# Editing a nanobody against TraN

The target is the bacterial conjugal transfer protein TraN.

Target sequence: MCHYVGTYCTEKWALIGCVQSKKVYCCFNSKLARIINEQGRNQLQSFQPDMWGVPENPVCRGFTPEEFQMLDFSKIDLTEFFNDIKSNLPLPADVKQGAEQKIYDYYQNVQ

Starting nanobody, numbered sequentially: EVQLQASGGGLVQAGGSLRLSCAASGSTSNIAQRAWYRQSPGKERELVAKSSRDGTEYADSVKGRFTISNDAAKNTVDLQMNSLKPEDTAVYYCNARTRVYYGLMYVRYDVWGQGTQVTVSS

This is the structural model for those sequences.
Amino acid sequence: MCHYVGTYCTEKWALIGCVQSKKVYCCFNSKLARIINEQGRNQLQSFQPDMWGVPENPVCRGFTPEEFQMLDFSKIDLTEFFNDIKSNLPLPADVKQGAEQKIYDYYQNVQ
Amino acid sequence: EVQLQASGGGLVQAGGSLRLSCAASGSTSNIAQRAWYRQSPGKERELVAKSSRDGTEYADSVKGRFTISNDAAKNTVDLQMNSLKPEDTAVYYCNARTRVYYGLMYVRYDVWGQGTQVTVSS
């Protein structure tokens, strides 16, 4: 669950060019955290113009309380997160038949 | 900053052995994973072996033939390659993954060095 920031050369040799490079990522504990940061940072002046910094100096921090209060969560698209929840479900035909049976079983069990 | 130096490549006959070595220097305390990758012409770079706190992992095509090992005193990760096949011909890259934590987030650095050619003749 990482956002790619960039790649840069950390060692160069004459005539050969770059002999060592780094790929740099900002990483999160969850997909939800990544989505909120990717879309929330876009809303805030404190992350402009380079929302994630540059690979030589990445900005992999969370929101301050003031920044968090400024977020408009209605503009955050959680479709990717909910699609992952759906992908753990049976195929649509199987889900329909299984759901109908579970509903029927539930009403029979008076729990 | 982590710096990687790979060595040990060369030409070997099928059935032979080679030992690759990857020395790390600099700020090595943040290294979470050491790995060997390889890339044949026309193919994407593929994982060969990796070593981390969670143990070791090998590509199916090299299991039983290749062994990754760490030498903490030298800060090296070696790849012992036995029973080499022509299909093992590739440029081999060592890689180190480091993490620098900032609370619940972290920066991941994937450090890549220059590759070393391994050629297995039939």

All structures and changes in binding described here are computed, not measured.

## Trial 1

Is the binder predicted to gain or lose affinity with isoleucine in place of Leu104, phenylalanine in place of both Met105 and Tyr106, and tryptophan in place of Tyr109?

It is predicted to lose a great deal, and no reliable pose emerges. In the starting design, these CDR3 residues line the target from Lys22 to Asn29, with Met105 against target Phe28, Cys60 and Arg61. Stiffer or larger side chains may not fit, but no single edit can be blamed.

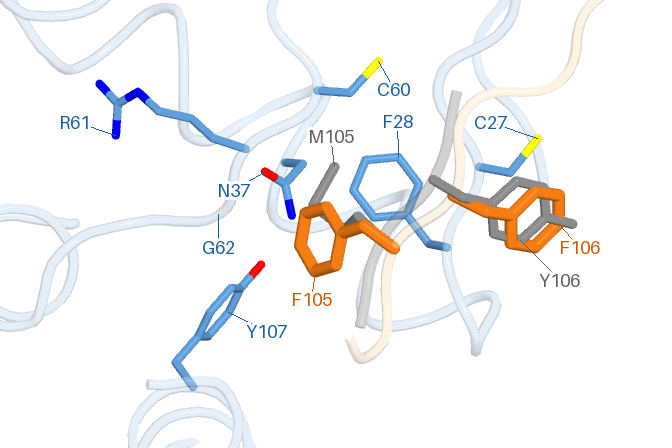
Phenylalanines at binder 105 and 106 near target Cys27, Phe28 and Cys60, with old side chains gray, new ones orange and target residues blue. Dashes in these pictures mark polar contacts in a single prediction; the discussion ignores those that don't recur across predictions.

## Trial 2

Is phenylalanine in place of Arg108 predicted to be affinity-enhancing, affinity-reducing or neutral?

Affinity-reducing, as modelled. Both residues form a backbone hydrogen bond with target Tyr25 and lie against its Tyr25 and Cys27. Elsewhere, binder Trp112 loses its packing on target Lys23, so the rigid ring may shift the strand slightly.

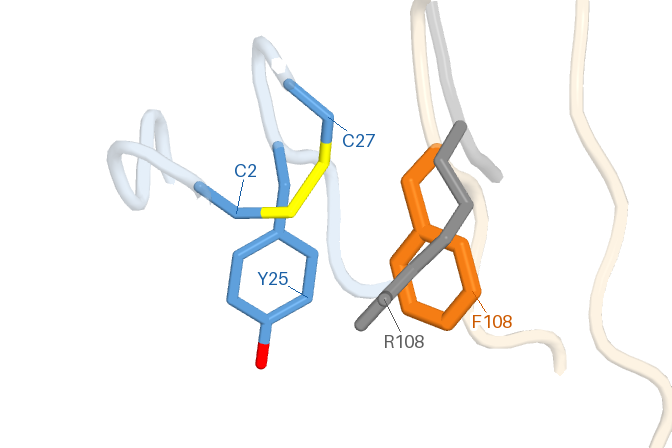
Phenylalanine at binder 108, with target Cys2, Tyr25 and Cys27.

## Trial 3

With isoleucine in place of Val107 and threonine in place of Arg108, is predicted binding worse than the running best's?

Yes, far worse, with no dependable placement. Binder Val107 had rested on target Pro58 and Cys60, and Arg108 on target Tyr25 and Cys27. Threonine may be too short to cover the latter pair, though this trial cannot separate the edits.

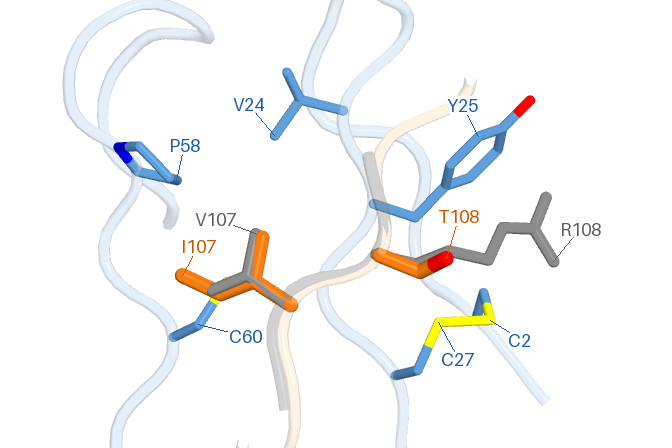
Isoleucine at binder 107 and threonine at 108, with target Tyr25, Cys27, Pro58 and Cys60.

## Trial 4

Is this a worse binder with phenylalanine in place of Tyr102 and tyrosine in place of Leu104?

No, it is predicted to bind about the same. Binder 102 goes from grazing target Cys60 to having no steady contact. Binder 104 still hydrogen-bonds to target Asn29 through its backbone and adds packing on target Gly62. Neither edit is kept.

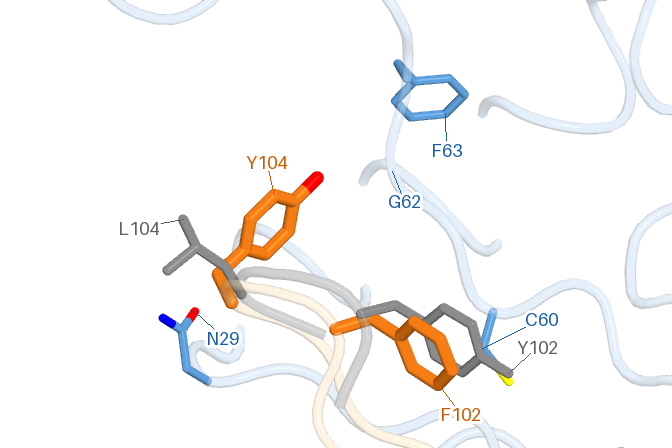
Phenylalanine at binder 102 and tyrosine at 104, with target Asn29, Cys60 and Gly62.

## Trial 5

Do isoleucine in place of Val107 and phenylalanine in place of Val111 give the target a stronger partner?

Yes, the prediction is a stronger partner, and both edits enter the running best. Binder Ile107 keeps valine's contacts with target Pro58 and Cys60, perhaps filling that nonpolar site more fully. Binder Phe111 stays against target Lys22 but leaves Gln20, to which binder Val2 also loses a backbone hydrogen bond. The credit is shared, but Ile107 is evidently acceptable, which casts suspicion on threonine in trial 3.

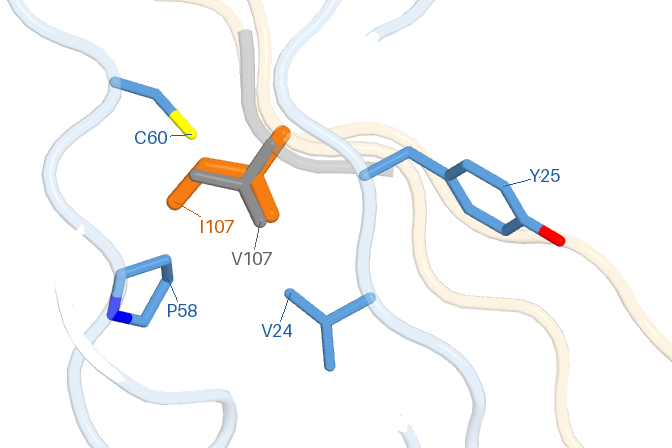
Isoleucine at binder 107, with target Val24, Pro58 and Cys60.

## Trial 6

With tyrosine in place of Leu104 as the only edit, how well is the binder expected to bind?

Probably about as well as before, so leucine stays. Both residues make backbone hydrogen bonds to target Asn29 and touch target Tyr106. Tyrosine trades packing on target Asn29 for Ala33 and Gly62, and hydrogen-bonds to the backbone of target Phe63. The wider reach brings no evident benefit.

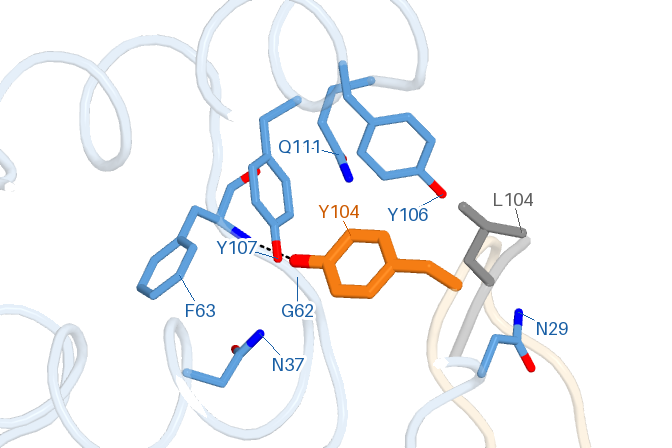
Tyrosine at binder 104, with target Asn29, Gly62, Phe63 and Tyr106.

## Trial 7

Does predicted affinity rise or fall with phenylalanine in place of Ile107, glutamine in place of Arg108, and tryptophan in place of both Tyr109 and Asp110?

It falls steeply, and the pose becomes uncertain. This stretch had paired its backbone with target Lys23 and Tyr25, like neighbouring strands in a sheet, while binder Tyr109 lay on target Lys22 and Val24. So much added bulk may prevent that close approach.

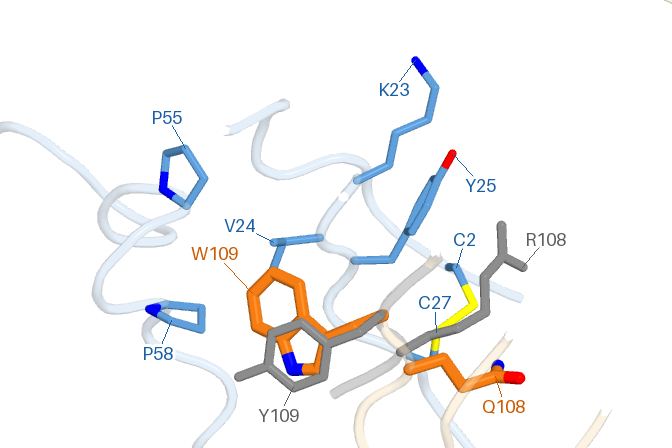
Glutamine at binder 108 and tryptophan at 109, laid onto the earlier pose beside target Lys23, Val24, Tyr25 and Cys27.

## Trial 8

Should leucine in place of Arg108 be classed as enhancing, reducing or neutral for predicted affinity?

Reducing. Leucine preserves the backbone bond with target Tyr25 and the packing on its Tyr25 and Cys27, while binder Asp110 gains contact with target Lys23. The contacts do not explain the decline.

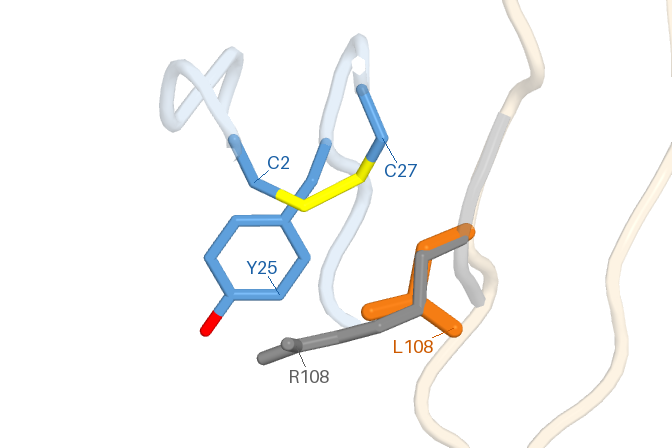
Leucine at binder 108, with target Cys2, Tyr25 and Cys27.

## Trial 9

Is binding worse with alanine in place of Leu104, histidine in place of Tyr106, leucine in place of Arg108 and glutamate in place of Asp110?

No, it is predicted to be better, and all four edits carry forward. Binder His106 retains tyrosine's backbone bond and packing with target Cys27, and adds a hydrogen bond to target Asn29, a polar partner suited to its ring nitrogens. Binder Ala104 keeps backbone pairing with that asparagine and now packs on target Tyr107 instead of Asn29 and Tyr106.

Binder Leu108 and Glu110 hold the same contacts as their predecessors. Since leucine alone was unfavorable, the other edits probably outweigh its cost or change its setting.

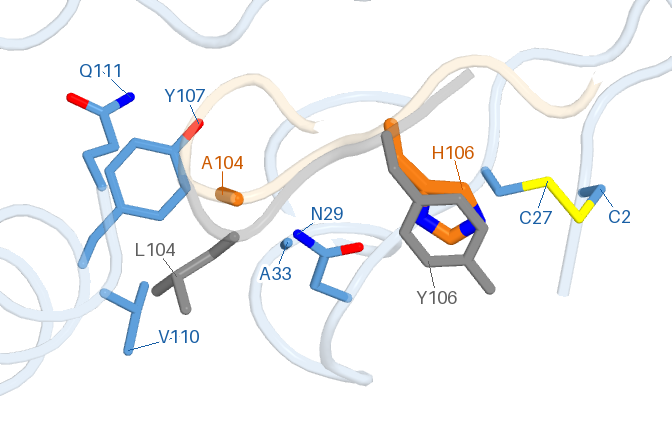
Alanine at binder 104 and histidine at 106, with target Cys27, Asn29 and Tyr107.

## Trial 10

Does the binder do worse with phenylalanine in place of Gly103, glutamate in place of Ile107, isoleucine in place of Leu108 and serine in place of Phe111?

Yes, predicted binding is much worse, with no trustworthy pose. Glutamate would bring a charge to nonpolar target Pro58 and Cys60, and serine would remove the ring lying on target Lys22. Either could be costly, as could disturbing binder Gly103's backbone bond to target Asn29.

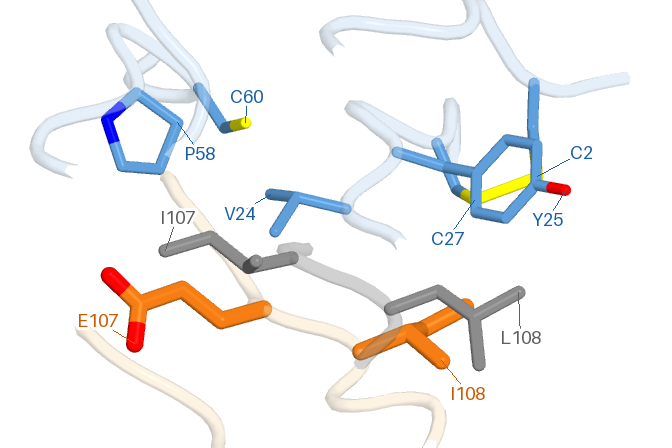
Glutamate at binder 107 and isoleucine at 108, laid onto the earlier pose beside target Tyr25, Cys27, Pro58 and Cys60.

## Trial 11

Would proline in place of Gly103 make a stronger partner for the target?

Yes, it is computed to be stronger and becomes the running best. Glycine's backbone bond to target Asn29 gives way to proline packing on target Gln111. Binder Tyr102 now makes a backbone bond to that asparagine, and binder Met105 extends its contacts to target Cys26 and Trp52. Proline restricts the backbone, so it may hold the loop in a shape that seats its neighbours better.

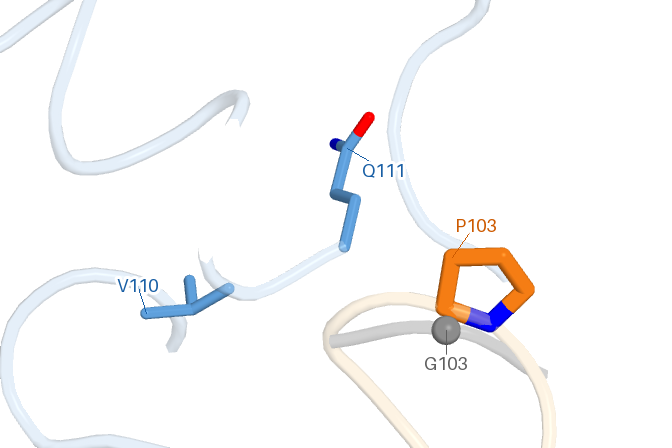
Proline at binder 103, with target Val110 and Gln111.

## Trial 12

How does the binder fare with glutamate in place of Pro103 and aspartate in place of Glu110?

It is predicted to bind less well. Binder Glu103 makes a backbone bond to target Asn29 but lacks proline's packing on target Gln111, and binder Ala104 leaves target Tyr107. Binder Asp110 keeps the backbone pairing with target Lys23 and adds packing there. Losing proline's constraint is a plausible cause, though it is not isolated.

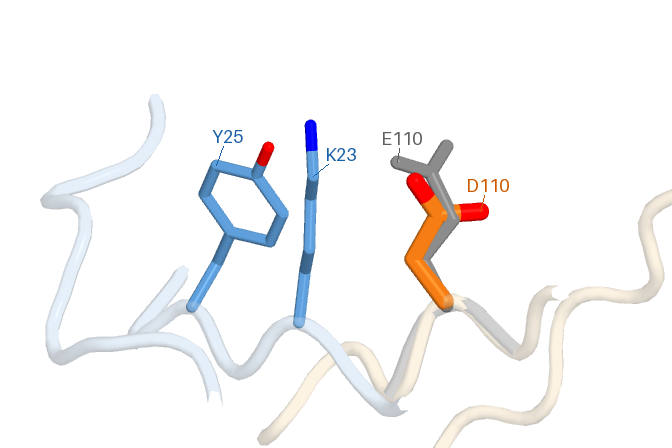
Aspartate at binder 110, with target Lys23 and Tyr25.

## Trial 13

Does tyrosine in place of His106 gain or lose affinity for the target?

It is predicted to lose affinity. The contacts with target Cys27 survive, but histidine's hydrogen bond to target Asn29 disappears. Binder Tyr102, Ala104 and Met105 also lose contact with target Asn29, Tyr107 and Cys26, respectively. This isolated reversal suggests that the smaller, polar ring helps organize the loop.

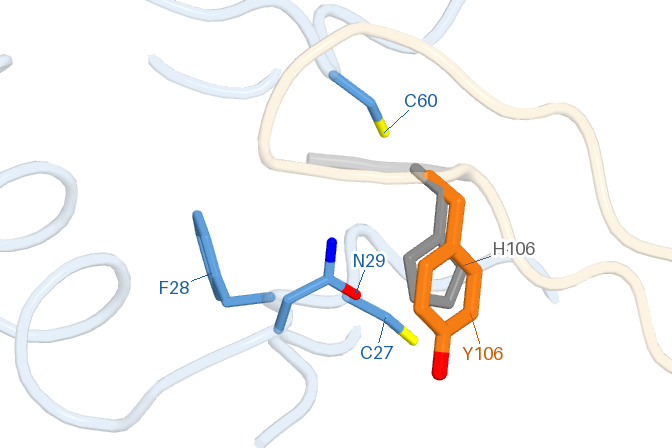
Tyrosine at binder 106, with target Cys27, Phe28 and Asn29.

## Trial 14

Is the predicted effect of threonine in place of Ala104 enhancing, reducing or neutral?

About neutral, and alanine stays. Threonine keeps the backbone bond with target Asn29 and the packing on target Tyr107, although binder Met105 slips off target Trp52. As with tyrosine earlier, this position seems to depend more on its backbone than its side chain.

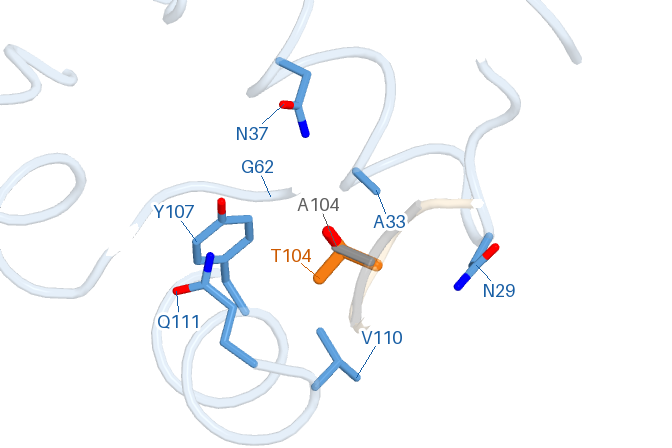
Threonine at binder 104, with target Asn29, Ala33 and Tyr107.

## Trial 15

Is the variant with tryptophan in place of Tyr102 worse at binding than the running best?

Yes, far worse in the prediction. Tyrosine's backbone bond to target Asn29 is gone, and tryptophan only brushes target Cys60. Binder Ala104 loses target Tyr107, and binder Met105 loses target Trp52. The larger ring may distort the loop without finding a useful site of its own.

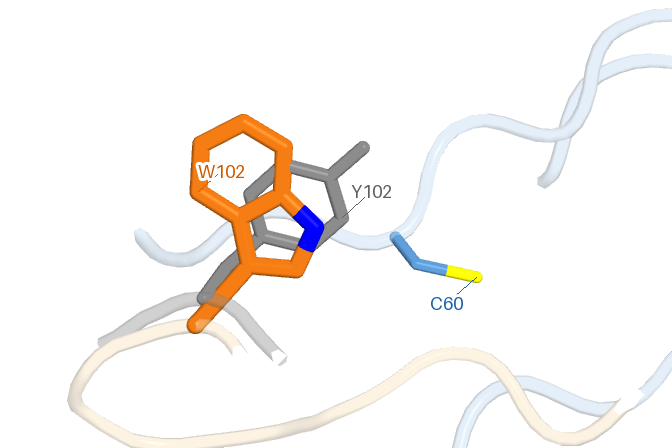
Tryptophan at binder 102, with target Cys60.

## Trial 16

Is this a poorer binder with asparagine in place of Glu110?

Yes, it is expected to bind far worse, and no convincing pose remains. Glutamate's modelled contact was backbone pairing with target Lys23, which asparagine could in principle make too, so the contacts leave the result unexplained. Because aspartate also supports a pose, negative charge near the target's lysines may matter.

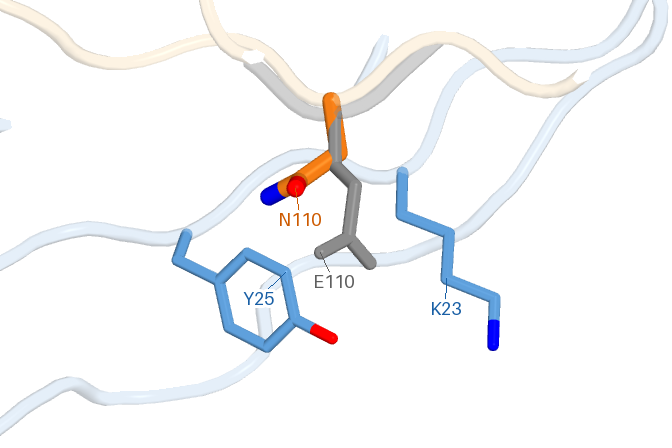
Asparagine at binder 110, laid onto the earlier pose beside target Lys23 and Tyr25.

## Trial 17

Does the target get a stronger partner with phenylalanine in place of Leu108, threonine in place of Tyr109, and tryptophan in place of both Glu110 and Phe111?

No, the prediction is a much weaker one, without a settled pose. The edits remove both the binder ring that covered target Lys22 and Val24 and the acidic residue opposite target Lys23, while adding bulk around them. Their separate effects are unknown.

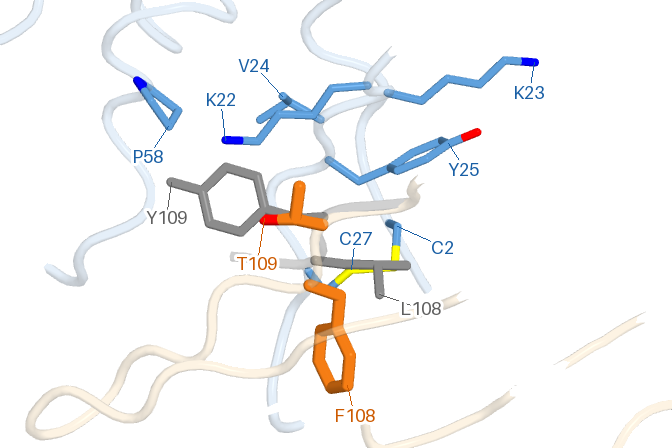
Phenylalanine at binder 108 and threonine at 109, laid onto the earlier pose beside target Lys22, Val24, Tyr25 and Cys27.

## Trial 18

What happens to binding with proline in place of Tyr101, asparagine in place of Ala104, isoleucine in place of Leu108 and leucine in place of Phe111?

It is predicted to be far poorer. Binder 101 loses its light touch on target Asn29, and binder Asn104 bonds to that residue through its backbone but leaves target Tyr107. Binder 108 and 111 keep their contacts. Binder Tyr102, Met105 and Ile107 lose target Asn29, Trp52 and Pro58, respectively, suggesting a displaced loop, though the responsible edit is unclear.

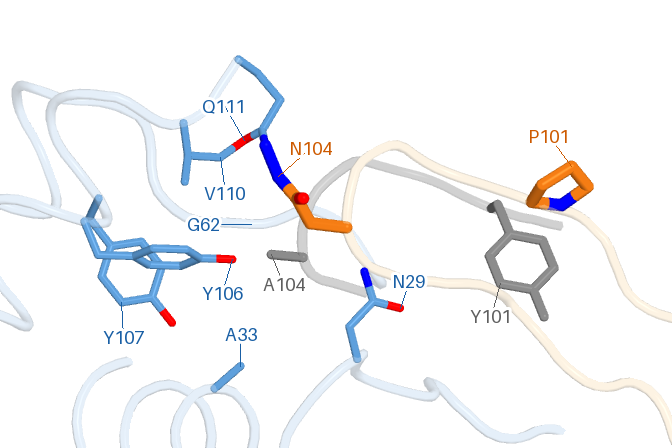
Proline at binder 101 and asparagine at 104, with target Asn29, Ala33 and Tyr107.

## The final design and what the target wants

The best design comes from trial 11 and is predicted to bind far better than the start, with a confidently modelled interface. It carries the edits to Pro103, Ala104, His106, Ile107, Leu108, Glu110 and Phe111.

Final sequence: EVQLQASGGGLVQAGGSLRLSCAASGSTSNIAQRAWYRQSPGKERELVAKSSRDGTEYADSVKGRFTISNDAAKNTVDLQMNSLKPEDTAVYYCNARTRVYYPAMHILYEFWGQGTQVTVSS

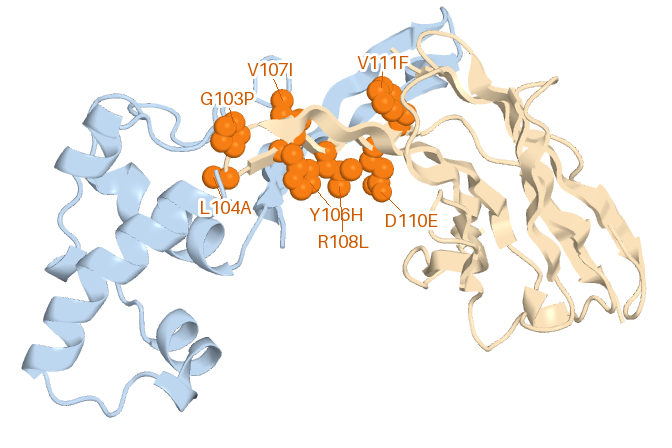
The final complex, with the target pale blue, the binder pale orange and the changed side chains as orange spheres.

The predictions favor a binder strand whose positions 104, 106, 108, 110 and 112 pair through their backbones with target Asn29, Cys27, Tyr25, Lys23 and Ser21. Between them sit nonpolar or aromatic side chains: binder Met105 among target Cys26, Phe28, Trp52, Cys60 and Arg61, Ile107 on target Pro58 and Cys60, and Tyr109 and Phe111 along target Lys22.

Single edits support proline at binder 103, histidine at 106 and an acidic residue at 110. Position 104 tolerates several sizes. At 108, arginine fares better than either single replacement, so the final leucine is not a demonstrated gain. The predictions argue against tryptophan at binder 102, asparagine at 110 and crowding the paired strand with several new bulky rings at once.